# Tuning a nanobody against an H15 domain-containing protein

The target was an H15 domain-containing protein from Methanomassiliicoccales.

Target sequence, possibly a single domain: MTLGPTAFILEFVRTHSGVTSRQICDAYSEHLGHRCNHASMTTRLKMLSMQQRIVRGGMPGRYIYSGVKE

Starting nanobody, numbered sequentially along the chain: QVQLQESGGGLVQPGGSLRLSCAASGSISRMLFMGWYRQTPGNQRELVATILSSGSKLYADSLKGRFTISRENAENTVYLQMNSLKPEDTAIYYCKYVQFSSGGKLETYWGQGTQVTVSS

Predicted starting complex, target first:
Amino acid sequence: MTLGPTAFILEFVRTHSGVTSRQICDAYSEHLGHRCNHASMTTRLKMLSMQQRIVRGGMPGRYIYSGVKE
Amino acid sequence: QVQLQESGGGLVQPGGSLRLSCAASGSISRMLFMGWYRQTPGNQRELVATILSSGSKLYADSLKGRFTISRENAENTVYLQMNSLKPEDTAIYYCKYVQFSSGGKLETYWGQGTQVTVSS
Repeated sequence: MTLGPTAFILEFVRTHSGVTSRQICDAYSEHLGHRCNHASMTTRLKMLSMQQRIVRGGMPGRYIYSGVKE
Repeated sequence: QVQLQESGGGLVQPGGSLRLSCAASGSISRMLFMGWYRQTPGNQRELVATILSSGSKLYADSLKGRFTISRENAENTVYLQMNSLKPEDTAIYYCKYVQFSSGGKLETYWGQGTQVTVSS
């Protein structure tokens, strides 16, 4: 199975709760083997949170992300 | 410090199979993922496959399902089963181990690489 950034994010936050956008971006960059764009990652995380596919917690400047619970 | 020992490379004919192994030891904490990457001369290392701590398996688009990554939970060892090998699979294959440090930053460790050569 090949994963794009959305699929990676969903799997990563499902297993690593309460992670920041920087942590997700760094993990995705390590997965790819080259740097991802943090601004693009932040935009995608916001979109996924608005779609209720991930959970955003914390406060502005300190957002954390987690998987959707069953 | 985490140390990685790779093995299983070698010379095979087209259509053959190989299984690469990578064992992680040392200052092991909670793994985020382990993976395999490959490199040909003059090129950057490219993703082959990763396996997350959950067991989820992630593959590069280009592999067409010929490779399978797996993990031995008790031994921090990952394997790459390579089937239906083609000459274009010739490369040095590197193992990578990634974990969080106590400060929340990523720590990345690489193996020395093992040569895989597919030729008639």

Every structure and every effect on binding described here came from computation, not from measurement.

## Round 1

The nanobody first received M31L and L32F in CDR1, with V98S in CDR3. The starting design, which served as the baseline, could not be placed reliably on the target, so the old residues had no assignable contacts.

Predicted affinity was lower, and the swaps were dropped. The variant's placement was also uncertain, leaving no structural explanation.

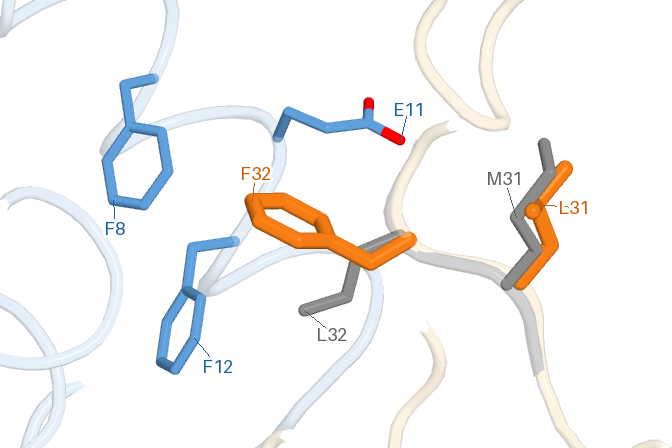
L32F and M31L near target F8, E11 and F12, with the old binder overlaid on the new pose, old side chains in gray, new ones in orange and target residues in blue. In every panel, a dashed line is a polar contact in that particular model; the text counts only contacts that most of the models share.

## Round 2

S54N and S56G replaced two CDR2 serines, neither with an established partner on the target.

The pair was predicted to be harmless but offered no gain, so the baseline stayed. There was still no dependable binding geometry to interpret.

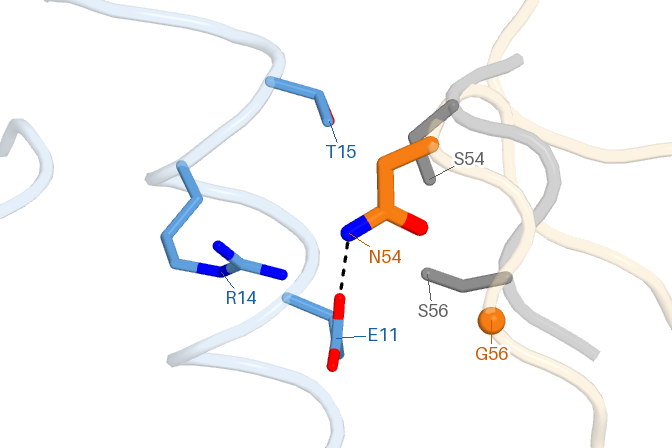
S54N and S56G beside target E11, R14 and T15.

## Round 3

CDR1 swaps M31T and L32Y were combined with Y59Q in CDR2. What the old residues touched remained unknown.

This set was predicted to be harmful and was discarded. With the complex still unresolved, contacts could not explain why.

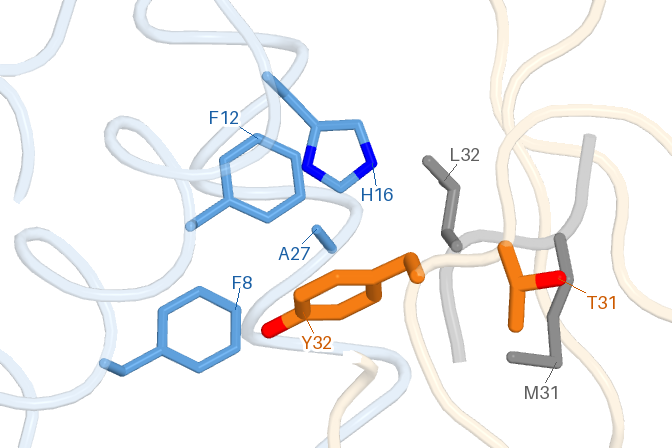
L32Y and M31T near target F8, F12, H16 and A27.

## Round 4

L32I exchanged a CDR1 leucine, its contacts still undefined, for its isomer.

Predicted affinity was far higher, and this became the baseline. The nanobody now took up a credible position, with I32 against target F12. Isoleucine branches closer to the backbone than leucine, so its shape may have suited this spot better than leucine or the aromatic rings tried earlier.

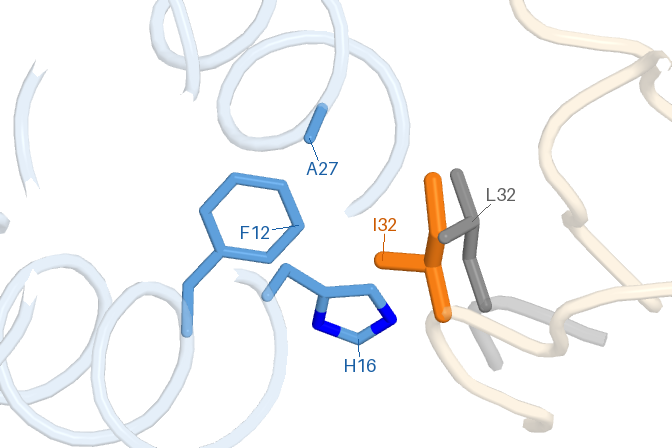
L32I with target F12, H16 and A27.

## Round 5

R30N, L58T and T108H changed one residue in each CDR. R30 had grazed target H16, L58 had rested on target F8 and H31, and T108 had packed against and hydrogen-bonded to target E30.

The combination lowered predicted affinity and was not kept. N30 hydrogen-bonded to target H16, H108 preserved the E30 contacts, and T58 traded target F8 for L3. Despite gains elsewhere, framework Y37 lost its hydrogen bonds to the backbone of target E30 and H31. Those bonds and the F8 packing may have been worth more than their replacements.

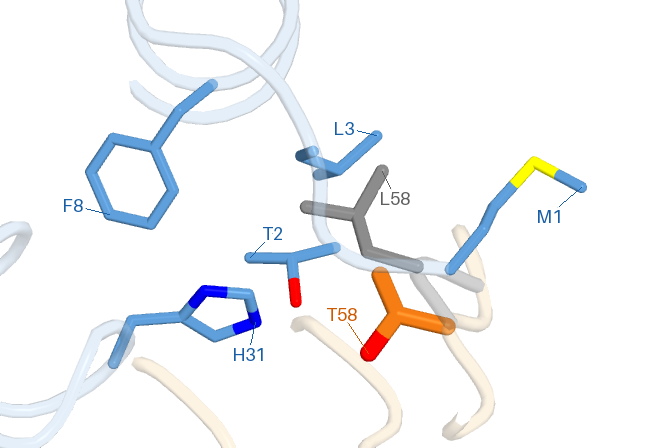
L58T among target M1, T2, L3, F8 and H31.

## Round 6

L52F in CDR2 was paired with Q99K in CDR3. L52 had lain against target F8 and E11, while Q99 had no lasting contact.

The pair was predicted to be helpful, and both were carried forward. F52 reached target F12 as well as the old partners, whereas K99 stayed unengaged. Nanobody I32 gained target H16 and F33 gained target F8, although hydrogen bonds to target T15 and H16 and packing on Q23 disappeared. A fuller aromatic cluster was the likely benefit, though neither swap was tested alone.

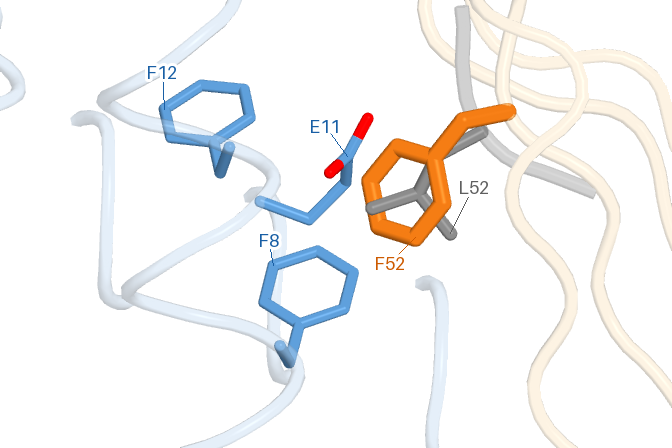
L52F beside target F8, E11 and F12.

## Round 7

Next came F52D and, in CDR3, F100Y. F52 had covered target F8, E11 and F12, and F100 had leaned on target F12 and H16.

Predicted affinity was far lower, so both phenylalanines stayed. The variant had no trustworthy placement. Aspartate plausibly fitted poorly among aromatic rings and beside acidic target E11, but the new tyrosine hydroxyl could also have contributed.

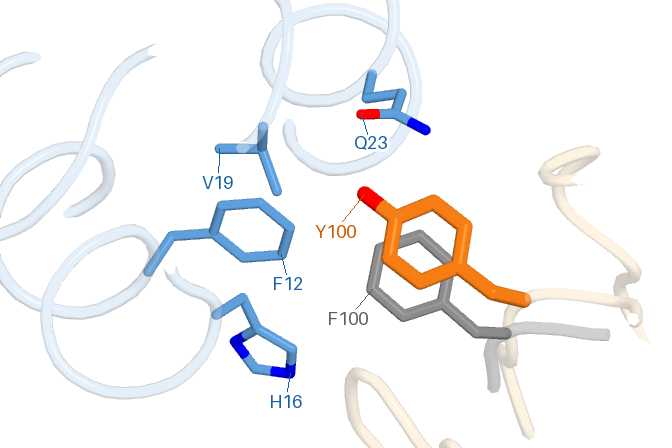
F100Y near target F12, H16, V19 and Q23.

## Round 8

F52K and L106D introduced charges at two hydrophobic positions. F52 had contacted target F8, E11 and F12, while L106 in CDR3 had sat on target D26 and A27.

These swaps were predicted to be very harmful and were rejected. No reliable complex emerged. Lysine probably could not replace the ring's flat surface, and D106 may have been repelled by target D26.

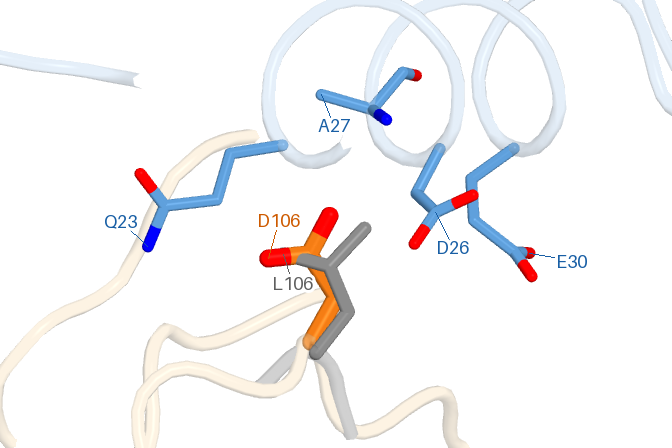
L106D, overlaid on the earlier design's pose, with target Q23, D26, A27 and E30.

## Round 9

L106V, E107V and T108P rewrote a stretch of CDR3. L106 had touched target D26 and A27, E107 had no steady partner, and T108 had met target E30 through packing and a hydrogen bond.

Predicted affinity was higher, and all three entered the baseline. V106 added target Q23, V107 made no persistent contact, and P108 rested on target E30 without the hydrogen bond. Nanobody K96 and F100 gained packing on target E30 and Q23, respectively. Proline may have stiffened the loop, and removing a negative charge may have suited this acidic region.

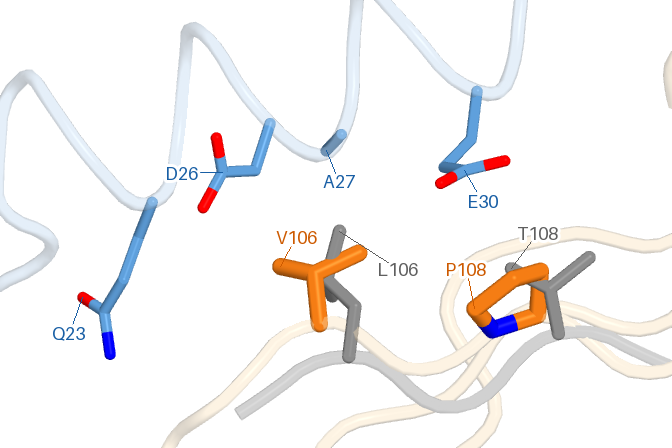
L106V and T108P along target Q23, D26, A27 and E30.

## Round 10

S53T and S54E in CDR2 accompanied F100L. S53 had brushed target H16, S54 had hydrogen-bonded to target E11, and F100 had spanned target F12, H16 and Q23.

Together they were predicted to be harmful, and the baseline held. T53 had no stable contact, E54 formed a salt bridge with target R14 in place of the E11 bond, and L100 retained only target H16. The salt bridge apparently did not cover the cost, whose source could not be isolated.

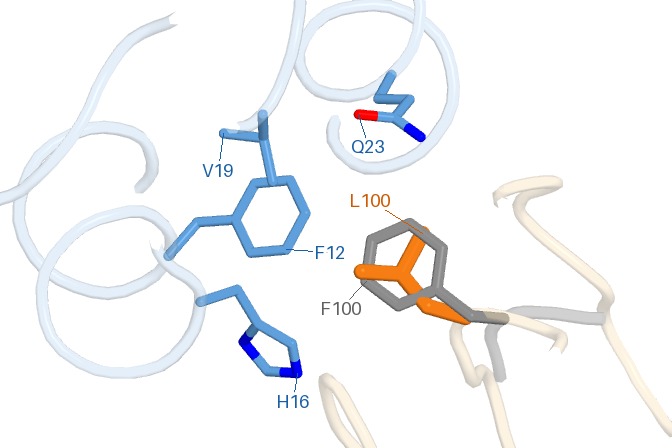
F100L beside target F12, H16, V19 and Q23.

## Round 11

S56N and F100N placed asparagine in CDR2 and CDR3. S56 had packed against and hydrogen-bonded to target E11, while F100 had engaged target F12, H16 and Q23.

The variant had far lower predicted affinity and was set aside. N56 kept the serine's contacts and S54 gained a hydrogen bond to target R14, but N100 only skimmed target H16 and Q23. A small polar residue facing that partly hydrophobic patch was the likelier problem.

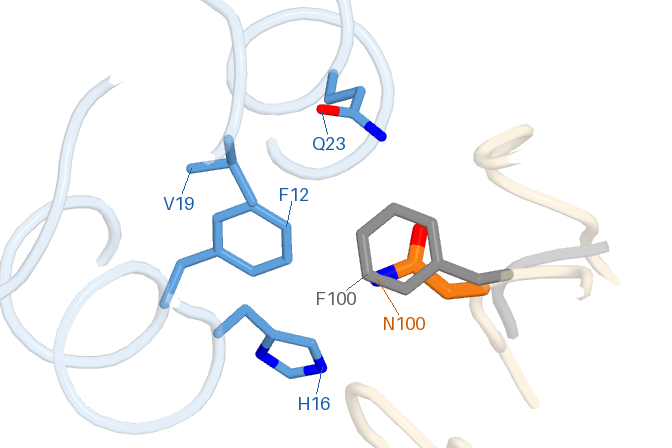
F100N with target F12, H16, V19 and Q23.

## Round 12

T50D in CDR2 was tried with K96R in CDR3. T50 had packed against target H31 and hydrogen-bonded to it. K96 had held target E30 through packing, a salt bridge and a hydrogen bond to its backbone.

The pair was predicted to be strongly harmful, and neither was retained. Both new residues kept only the hydrogen bonding. Framework Y37 and L47 also lost packing on target H31, and L58 left target F8, though S54 gained a bond to target R14. This region seemed to need a precise fit, since arginine preserved the charge without preserving the salt bridge.

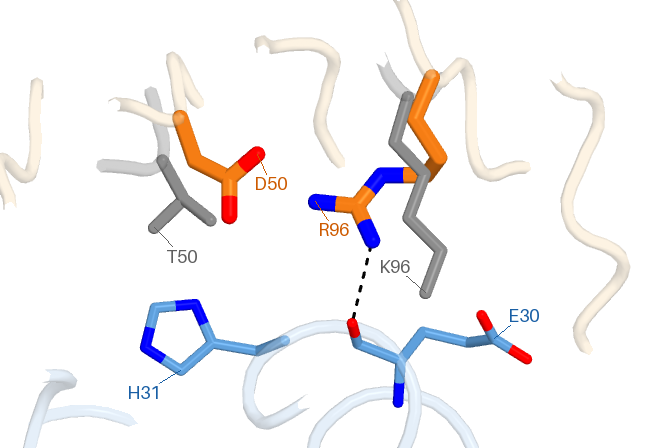
K96R and T50D next to target E30 and H31.

## Round 13

F52Y and S53N altered neighbors in CDR2. F52 had nestled against target F8, E11 and F12, and S53 had scarcely reached target H16.

Predicted affinity was much lower, leaving the baseline unchanged. Y52 kept only target F8 of the old partners and hydrogen-bonded to target H31, while N53 found no steady contact. Nanobody T50 lost its own bond to H31, and F33 and L47 lost some packing. The added hydroxyl may have redirected the ring and disturbed its neighbors, although S53N could have shared responsibility.

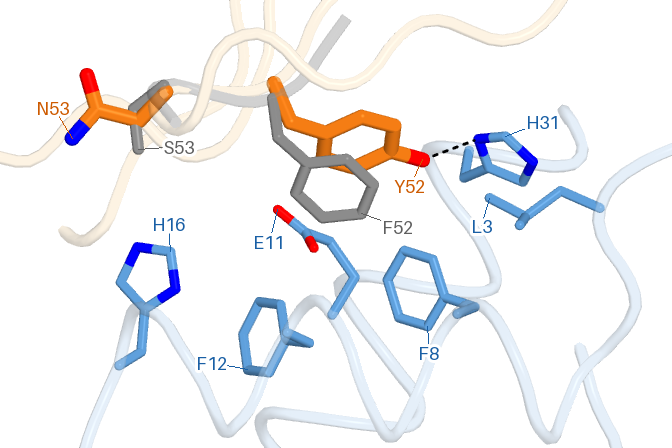
F52Y and S53N among target F8, E11, F12, H16 and H31.

## Round 14

M31N in CDR1 came with S56F in CDR2. M31 had made glancing contact with target H16, and S56 had both packed against and hydrogen-bonded to target E11.

The swaps were predicted to be helpful and formed the new baseline. N31 remained marginal, while F56 lay against target E11 without a hydrogen bond. A ring covering the glutamate's carbon chain may have outweighed the lost bond, though the contacts did not settle which swap mattered.

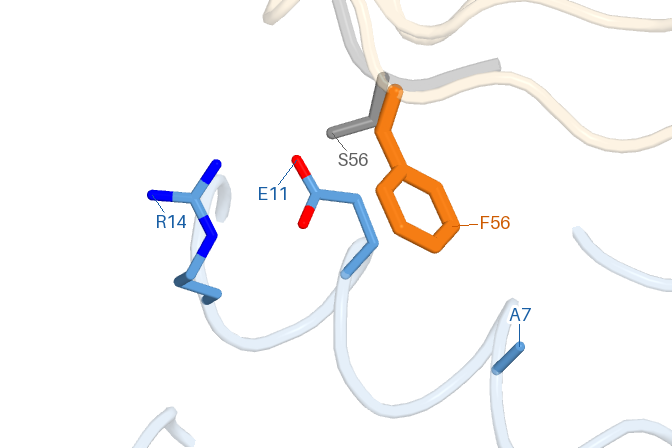
S56F near target A7, E11 and R14.

## Round 15

F100L was now tested alone, replacing the CDR3 ring that lay across target F12, H16 and Q23.

Predicted affinity was about the same, and the baseline kept F100. L100 only grazed target H16 and Q23, so the ring's close packing seemed dispensable when a sizeable hydrophobic residue replaced it. This pointed toward the CDR2 swaps as the cost in round 10, although the baseline had since changed.

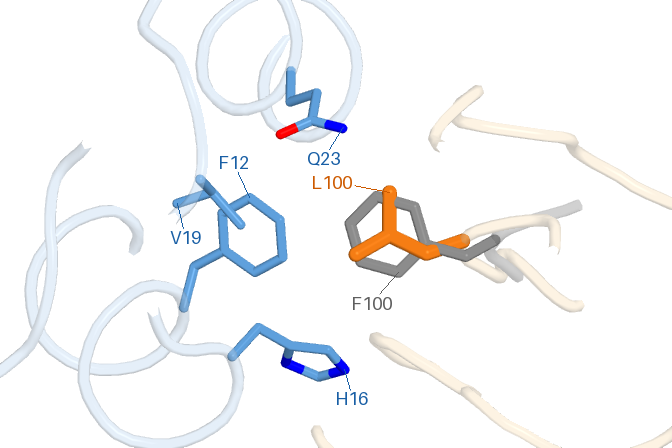
F100L facing target F12, H16, V19 and Q23.

## Round 16

F33Y in CDR1 joined K96I and F100Y in CDR3. F33 had touched target F8, E30 and H31, K96 had formed the salt bridge to target E30, and F100 had met target F12, H16 and Q23.

The trio was predicted to be severely harmful and was abandoned. Its position on the target was uncertain. Isoleucine could not supply a salt bridge, and either new hydroxyl might have been costly to bury.

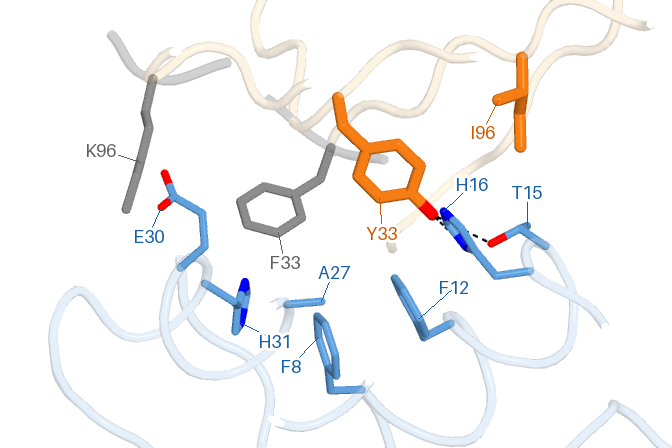
F33Y and K96I with target residues including F8, F12, E30 and H31.

## Round 17

V98E, F100L and P108L all fell within CDR3. V98 and P108 had both pressed on target E30, and F100 on target F12, H16 and Q23.

Far lower predicted affinity ruled this variant out, and its contacts could not be assigned. Because F100L alone was predicted to be harmless, likelier causes were repulsion between E98 and target E30 or the loss of proline's rigidity.

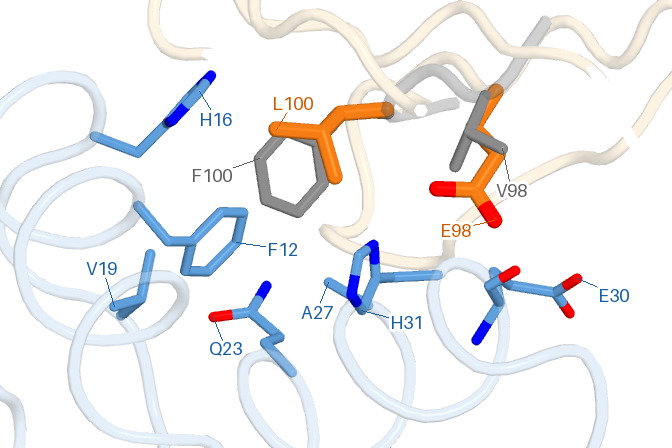
F100L and V98E, overlaid on the earlier design's pose, near target F12, H16, Q23 and E30.

## Round 18

F33S in CDR1 was combined with S54F and F56W in CDR2. F33 had bridged target F8, E30 and H31, while S54 had hydrogen-bonded to target E11 and F56 had rested against it.

The set was predicted to be very harmful and was not adopted. No convincing placement remained. Removing the F33 ring may have left a cavity, while the larger CDR2 residues may have caused crowding.

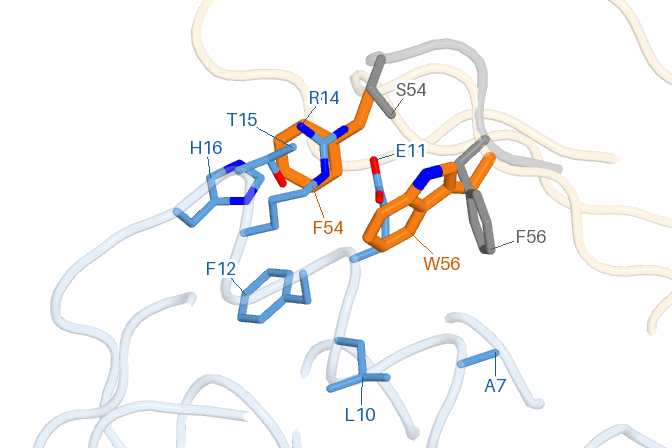
F56W and S54F, overlaid on the earlier design's pose, near target A7, E11, R14 and T15.

## Round 19

F56W in CDR2 accompanied F100S and G104S in CDR3. F56 had lain on target E11, F100 had covered target F12, H16 and Q23, and the G104 backbone had hydrogen-bonded to target Q23.

Predicted affinity was far lower, so the baseline stood. W56 still packed against target E11, and S104 added a hydrogen bond to target Q23, but S100 had no lasting contact. As in round 11, a small polar residue at position 100 was the leading suspect.

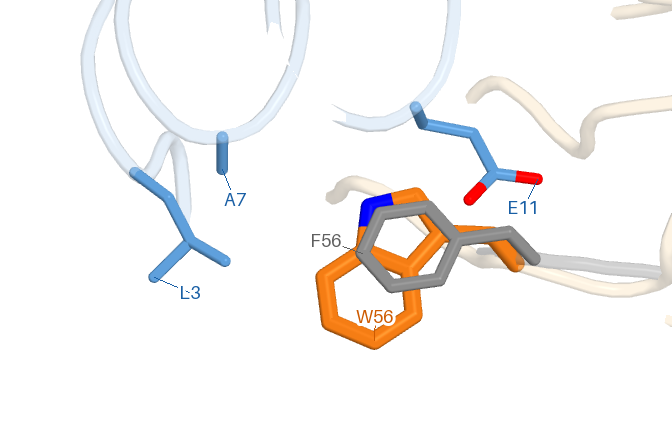
F56W beside target L3, A7 and E11.

## The resulting design

The best design was the baseline from round 14, carrying M31N, L32I, L52F, S56F, Q99K, L106V, E107V and T108P. Its predicted affinity was far higher than that of the starting nanobody, and its modelled interface was well defined.

Final sequence: QVQLQESGGGLVQPGGSLRLSCAASGSISRNIFMGWYRQTPGNQRELVATIFSSGFKLYADSLKGRFTISRENAENTVYLQMNSLKPEDTAIYYCKYVKFSSGGKVVPYWGQGTQVTVSS

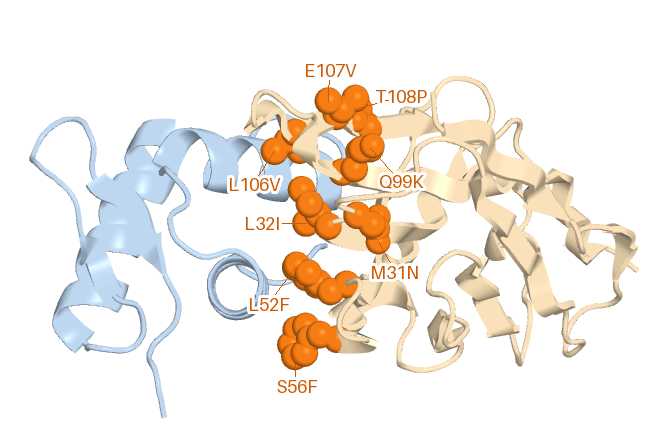
The whole final complex, with the target in pale blue, the binder in pale orange and side chains that differ from the start as orange spheres.

## What the predictions favored

The predictions favored hydrophobic cover for target F8, F12 and H16. The nanobody supplied it through isoleucine at 32, phenylalanine at 33, 52 and 100, and leucine at 58. L32I was the only gain traced to a single swap. Position 100 tolerated leucine, while no tested replacement for F52 was part of a favorable variant.

Around target E30 and H31, the preferred arrangement combined a salt bridge from K96 with hydrogen bonds from T50 and framework Y37, surrounded by packing from L47, V98 and P108. Compact V106 lay on target D26 and A27, and the G104 backbone bonded to target Q23. Target E11 was met by a small hydrogen-bonding residue at 54 and a phenylalanine ring at 56.

The swaps to avoid were inferred from combinations, so each remained a suspect rather than a proven cause. The predictions disfavored charge or a hydroxyl at 52, polar residues at 100, replacement of F33 or K96, and acidic residues at 50, 98 or 106, near the target helix bearing D26 and E30. They generally favored keeping the hydrophobic contacts and the network around target E30 and H31 over adding hydrogen bonds at the edges.